# Side-chain changes in a minibinder against an RNA 2',3'-cyclic phosphodiesterase

Target, from Amycolatopsis: MSLFSALLPPVDVRASLRFALGVPRDVGERGGEDGAGDAAPRWTPESRWHVTLGFYGDDGPPGSPGDPARRLGLLREALAGRPPVTLRIEGAGTFPGVLWAAVHGGGLAGLAAAAGADLERRAYRPHLTLARWPREQNPPPAVARVLTAGCRTRSWTAREVVLLRGERIDGGTRYVPAGTVPLDGGARGGDGGGDTPSAPTGTAVHPERS

Starting minibinder, 74 residues: MKNVKLSKGYTLLNVEVMKDGGIDYYIMFVRAPDGRRYYYVHEELNPVDELSDDELLDILEEQILDPSDFELVN

The site centred on a target helix carrying V11, D12, A15, S16, R18 and F19. The binder laid its β-sheet across this helix, while its C-terminal loop reached target R152 and R154. All structures and all effects on binding were computed estimates, with nothing measured.

## 1. E71→Y

Binder E71, in the C-terminal loop, rested against target R154. E71→Y was expected to strengthen the complex, and this candidate became the current lead. The pose shifted, with Y71 still against R154. An aromatic ring may offer arginine a broader surface to lie on.

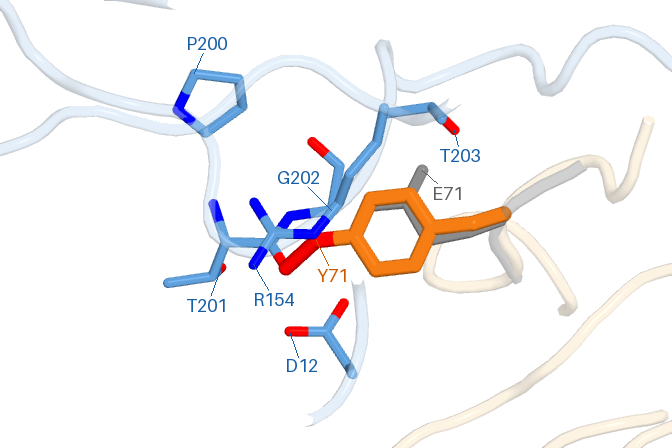
E71→Y near target R154 and P200, with the old side chain gray, the new one orange and target residues blue. In every panel, a dashed line is a polar contact in that particular model; the text goes by what most predictions agree on, which may be fewer bonds.

## 2. V41→E + F70→W

Binder V41, on strand 4, touched target D12, and loop residue F70 grazed target P207. The computed call was binding sharply down, with no reliable pose. Repulsion between glutamate and D12 was a plausible cause, though the tryptophan could have contributed.

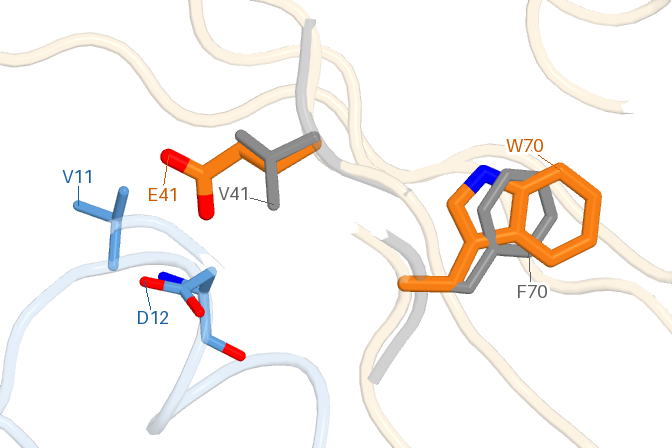
V41→E + F70→W with target V11 and D12.

## 3. M18→W + R36→D

Binder M18, on strand 2, lay against target V11; R36, on strand 4, had no lasting contact. The pair made for a worse predicted binder. W18 reached target V11, R25 and E46, and binder I27 gained V11, but binder E16 lost its salt bridge to R25. The added packing may not have repaid that loss or the charge reversal at position 36.

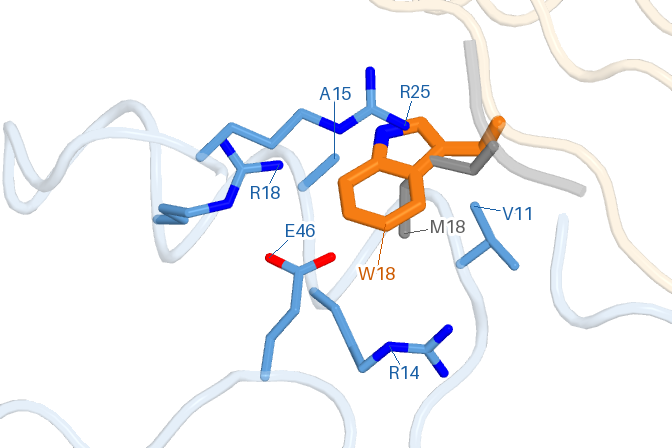
M18→W with target V11, R25 and E46.

## 4. V17→L

Binder V17, on strand 2, hydrogen-bonded through its backbone to target R25. Modelled binding with V17→L worsened. That bond survived, but the pose moved, and binder E16 lost its R25 salt bridge while binder N74 left target C151. The larger side chain may have acted indirectly, by altering how the sheet sat.

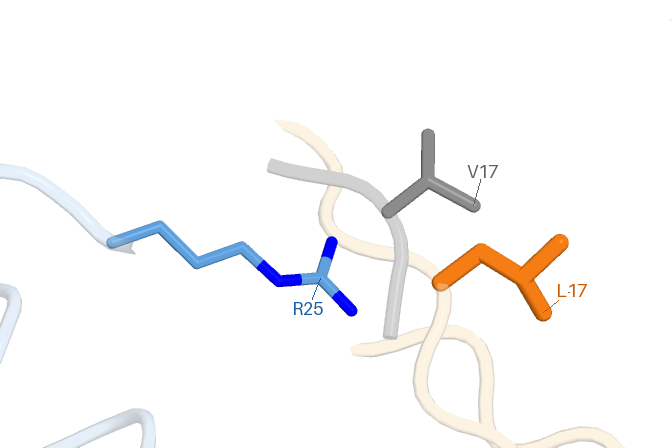
V17→L beside target R25.

## 5. E16→F + Y71→F

Binder E16, on strand 2, formed salt bridges with target R18 and R25, and Y71 leaned on target R154. These changes were expected to weaken the complex greatly, and no dependable pose emerged. Removing the charge that paired with the arginines seemed the likelier cause, although loss of the tyrosine hydroxyl was not tested separately.

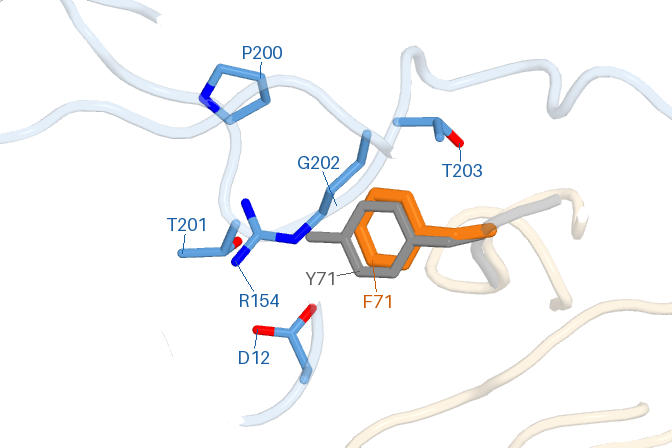
Y71→F with target R154 and P200.

## 6. S68→M + V73→Y

In the binder's C-terminal loop, S68 brushed target A204, V205 and P207, while V73 sat on target F19 and A20. The prediction put binding down. M68 made no lasting contact, and Y73 added target S16. In the shifted pose, binder N14 gained F19 and N74 traded target C151 for a backbone hydrogen bond with R152, but binder I27 lost target A15 and R37 lost F19. New contacts at the edge may have displaced more useful central ones.

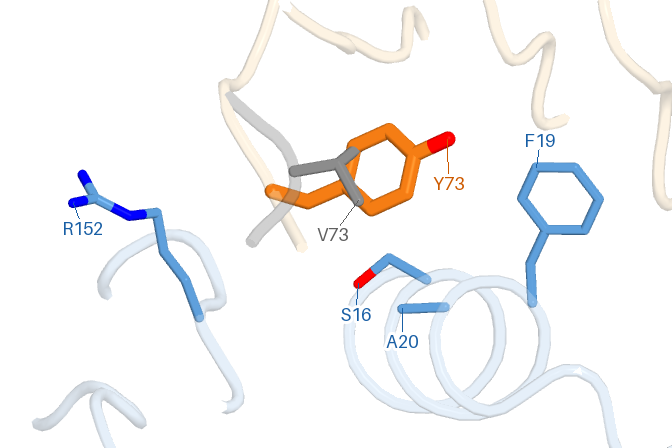
V73→Y with target S16, F19, A20 and R152.

## 7. M18→G

Binder M18 covered target V11 in the current lead. M18→G made for a far worse predicted binder, which could not be placed with confidence. Glycine removes the side chain and tends to destabilize strands, so both packing and sheet structure may have suffered.

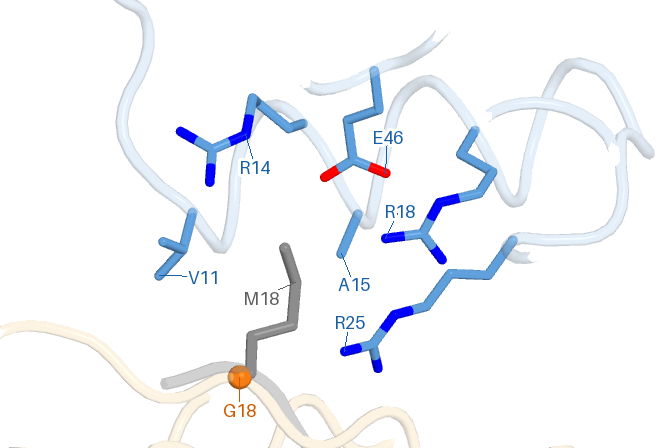
M18→G with target V11, R14 and A15.

## 8. R36→A + Y39→R

On binder strand 4, R36 had no steady partner, whereas Y39 hydrogen-bonded to target D12 and lay against D12 and S16. Computed binding worsened greatly, leaving no trustworthy pose. Arginine could in principle pair with aspartate, but it probably could not reproduce the fit of the tyrosine's ring and hydroxyl. The part played by R36→A remained unknown.

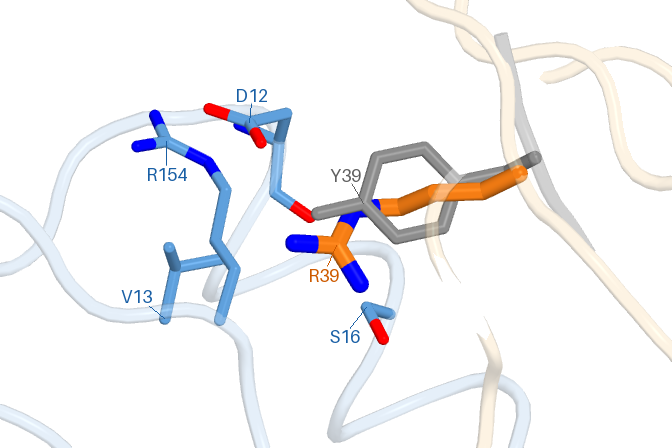
Y39→R with target D12, V13 and S16.

## 9. E16→W + R37→K

Binder E16 paired with target R18 and R25, and R37, on strand 4, lay along target F19. This candidate was expected to form a much weaker complex, and its placement was uncertain. An aromatic residue had again replaced the acid, suggesting that the salt bridges mattered, though lysine might also have suited F19 less well.

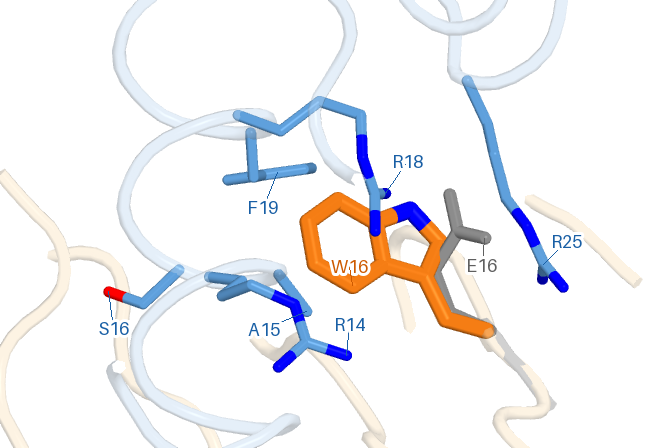
E16→W with target R18, F19 and R25.

## 10. L13→K + R36→K

Binder L13, on strand 2, touched target F19, while R36 had no regular contact. The call was predicted binding far down, without a settled pose. Placing a charge in the nonpolar patch around F19 probably cost more than the conservative exchange at position 36.

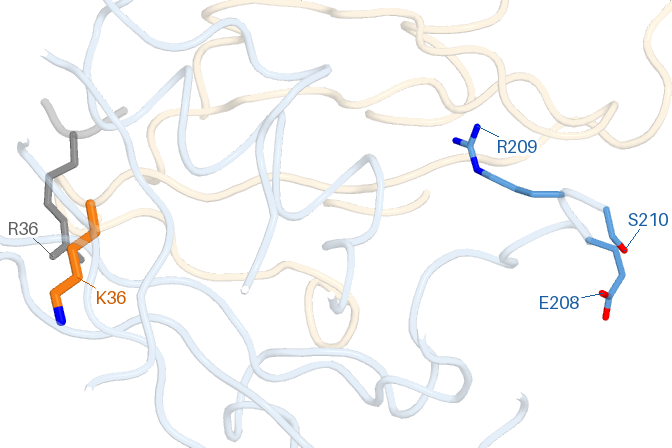
R36→K with target E208, R209 and S210.

## 11. V17→Q + M18→W + I27→W + Y71→L

The backbone of binder V17 bonded to target R25. M18 met target V11, I27 on strand 3 met target D12 and A15, and Y71 met target R154. Together the changes made for a far worse modelled binder with no credible pose. Tryptophans on neighbouring strands may have crowded the helix, but no single change could be blamed.

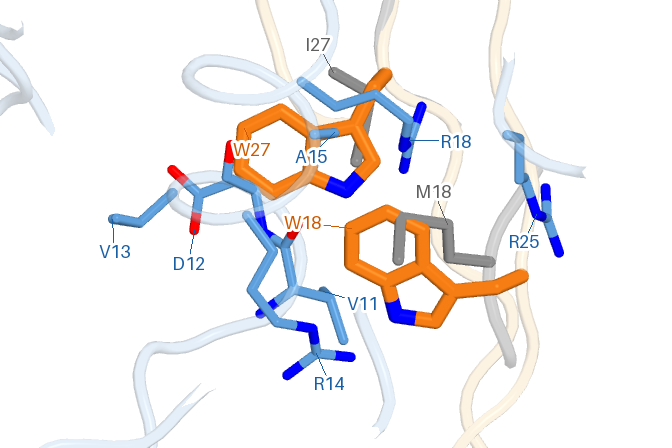
M18→W + I27→W with target V11, D12 and A15.

## 12. V17→L + I23→T + Y25→H + D49→H

Binder V17 held its backbone bond to target R25, and Y25, on strand 3, touched target V11. I23 on the same strand and D49 in a loop had no steady contacts. Predicted binding improved, and all four changes entered the current lead.

In the shifted pose H25 kept V11, while L17, T23 and H49 made no lasting contact and binder N74 left target C151. These contacts did not explain the gain. V17→L had been unfavourable alone, so its companions apparently outweighed or altered its effect.

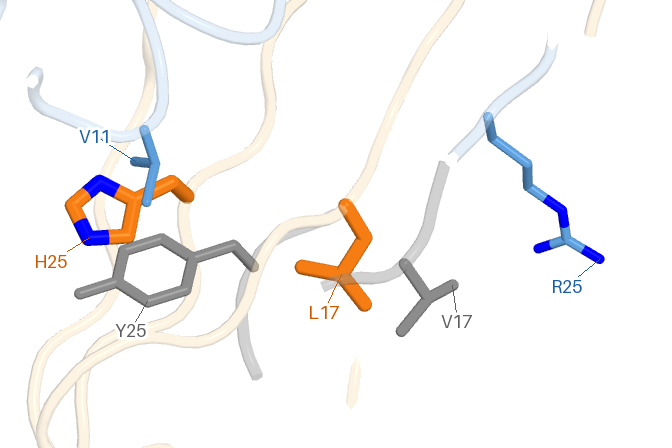
Y25→H + V17→L with target V11 and R25.

## 13. I27→L

Binder I27 sat against target D12 and A15. I27→L was expected to weaken the complex severely. The pose moved, L27 kept only D12, and binder F29 also lost A15. Leucine matches isoleucine in size but branches farther from the backbone, so the fit here appeared to depend on shape.

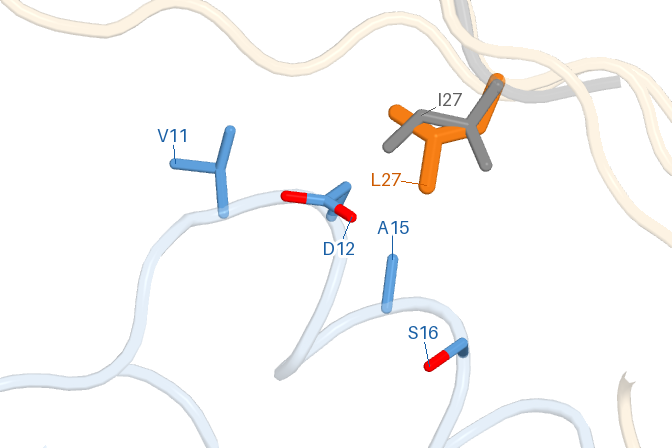
I27→L with target D12, A15 and S16.

## 14. V4→I + E50→R

Neither binder V4, on strand 1, nor loop residue E50 consistently touched the target. The computed call was binding about flat, and the current lead stayed. The new residues also made no steady contact, which probably accounted for the lack of effect.

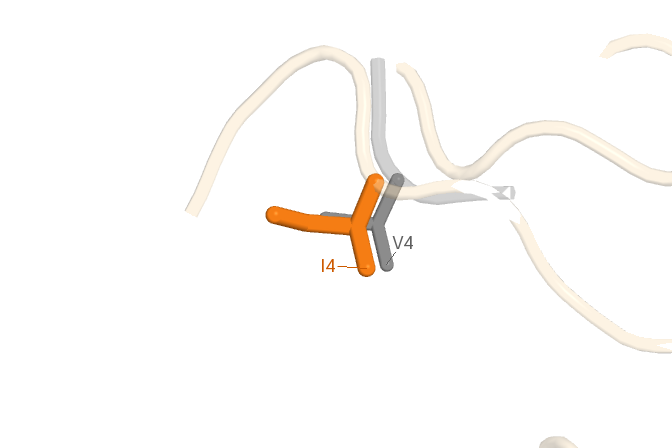
V4→I, with no target residue near enough to draw.

## 15. I27→V + Q63→M

Binder I27 contacted target D12 and A15; Q63, in the binder's helix, had no steady partner. The pair made for a far worse predicted binder. V27 retained both contacts and M63 gained none, so the contacts offered no explanation. Valine may have filled the space less snugly, though Q63→M could not be ruled out.

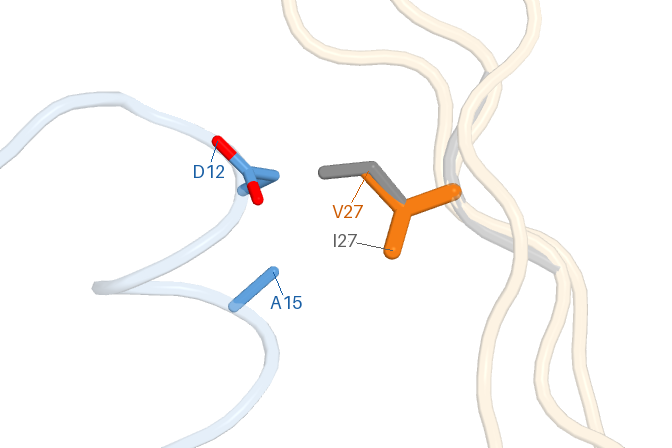
I27→V with target D12 and A15.

## 16. I27→K + R37→M + Y71→V + V73→L

Binder I27 touched target D12 and A15, R37 and V73 shared target F19, V73 also reached target A20, and Y71 met target R154. Modelled binding worsened drastically, and no convincing pose was found. Burying lysine at the shape-sensitive position 27 was one plausible cause among several.

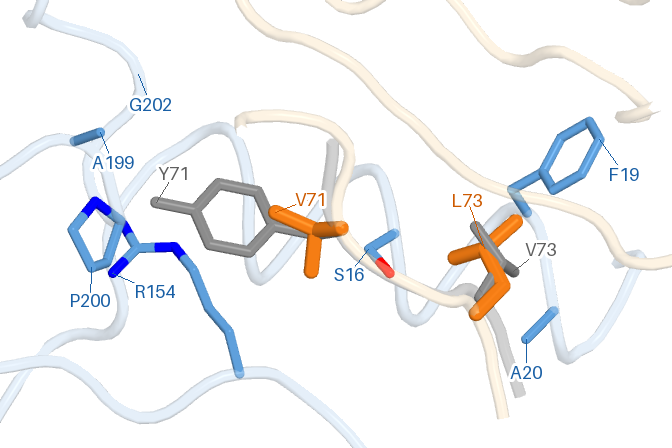
Y71→V + V73→L with target F19, A20 and R154.

## 17. V41→Q + D69→V

Binder V41 rested on target D12, and loop residue D69 had no lasting contact. The changes were expected to strengthen the complex, and both were carried into the current lead. Q41 kept the packing and added a hydrogen bond to D12, while V69 had no steady partner. A neutral amide can donate to aspartate where the earlier glutamate would be repelled, which may explain the contrast, though neither was tried alone.

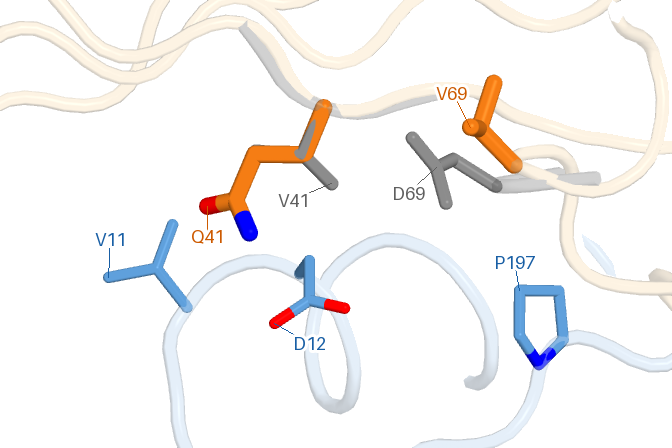
V41→Q + D69→V with target V11, D12 and P197.

## 18. K8→R + L65→K

Binder K8, in a loop, and L65, in the helix, both lacked steady target contacts. The prediction put binding up, and this candidate became the current lead. Neither new residue engaged the target consistently, and binder N74 lost a hydrogen bond to the backbone of target G150. The contacts left this gain unexplained.

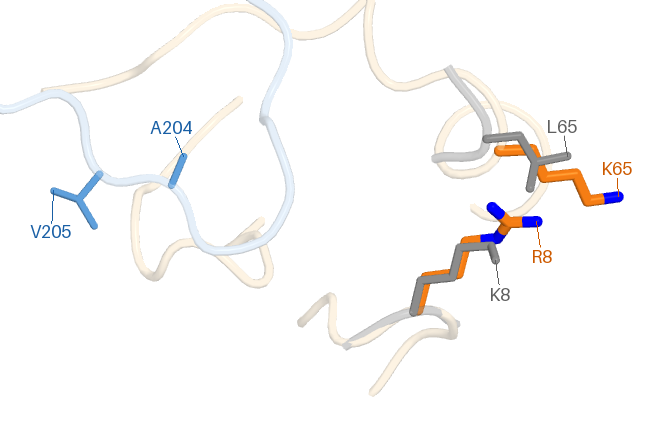
K8→R + L65→K with target A204 and V205.

## The resulting design

The best design overall: MKNVKLSRGYTLLNVELMKDGGTDHYIMFVRAPDGRRYYYQHEELNPVHELSDDELLDILEEQIKDPSVFYLVN

It carried K8→R + V17→L + I23→T + Y25→H + V41→Q + D49→H + L65→K + D69→V + E71→Y. Its predicted binding was far better than the start's, with a confidently modelled interface.

In this model, binder L17 again made the backbone bond to target R25, E16 paired only with target R18, and Q41 touched target D12 without the hydrogen bond. Binder A32, Y38, P67, F70 and Y71 also engaged the target stretch from D195 to P200.

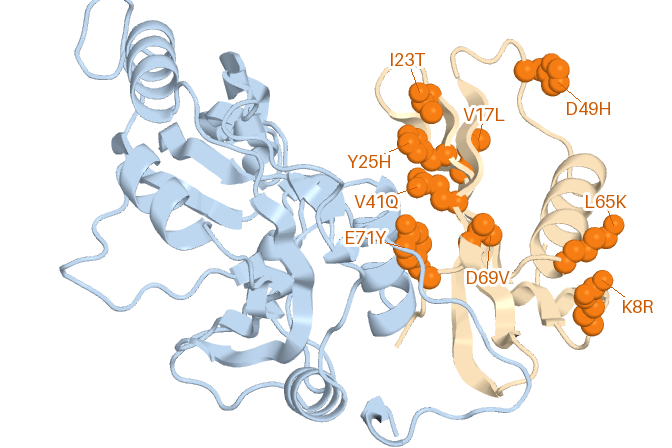
The final complex, target pale blue and binder pale orange, with side chains that differ from the start as orange spheres.

## What this target wants from a binder

The predictions favoured a closely fitted, largely nonpolar sheet face over target V11, A15 and F19, supplied by binder L13, M18, I27 and F29 and flanked by R37 and a small V73. Position 27 gave the clearest evidence on shape, since even leucine was strongly disfavoured.

Around that patch, they favoured an acid at binder position 16 for target R18, tyrosine at 39 and a neutral amide at 41 for target D12, and tyrosine at 71 for target R154. Of these, only Y71 was supported by a change made alone.

The predictions argued against stripping the side chain from binder position 18. Candidates also fared poorly with positive charge at 13, 27 or 39, an acid at 41, or bulky aromatics at 16, 18, 27 or 73, although each came with other changes. Extra contacts did not ensure better predicted binding, and some gains came from positions with no steady contact at all.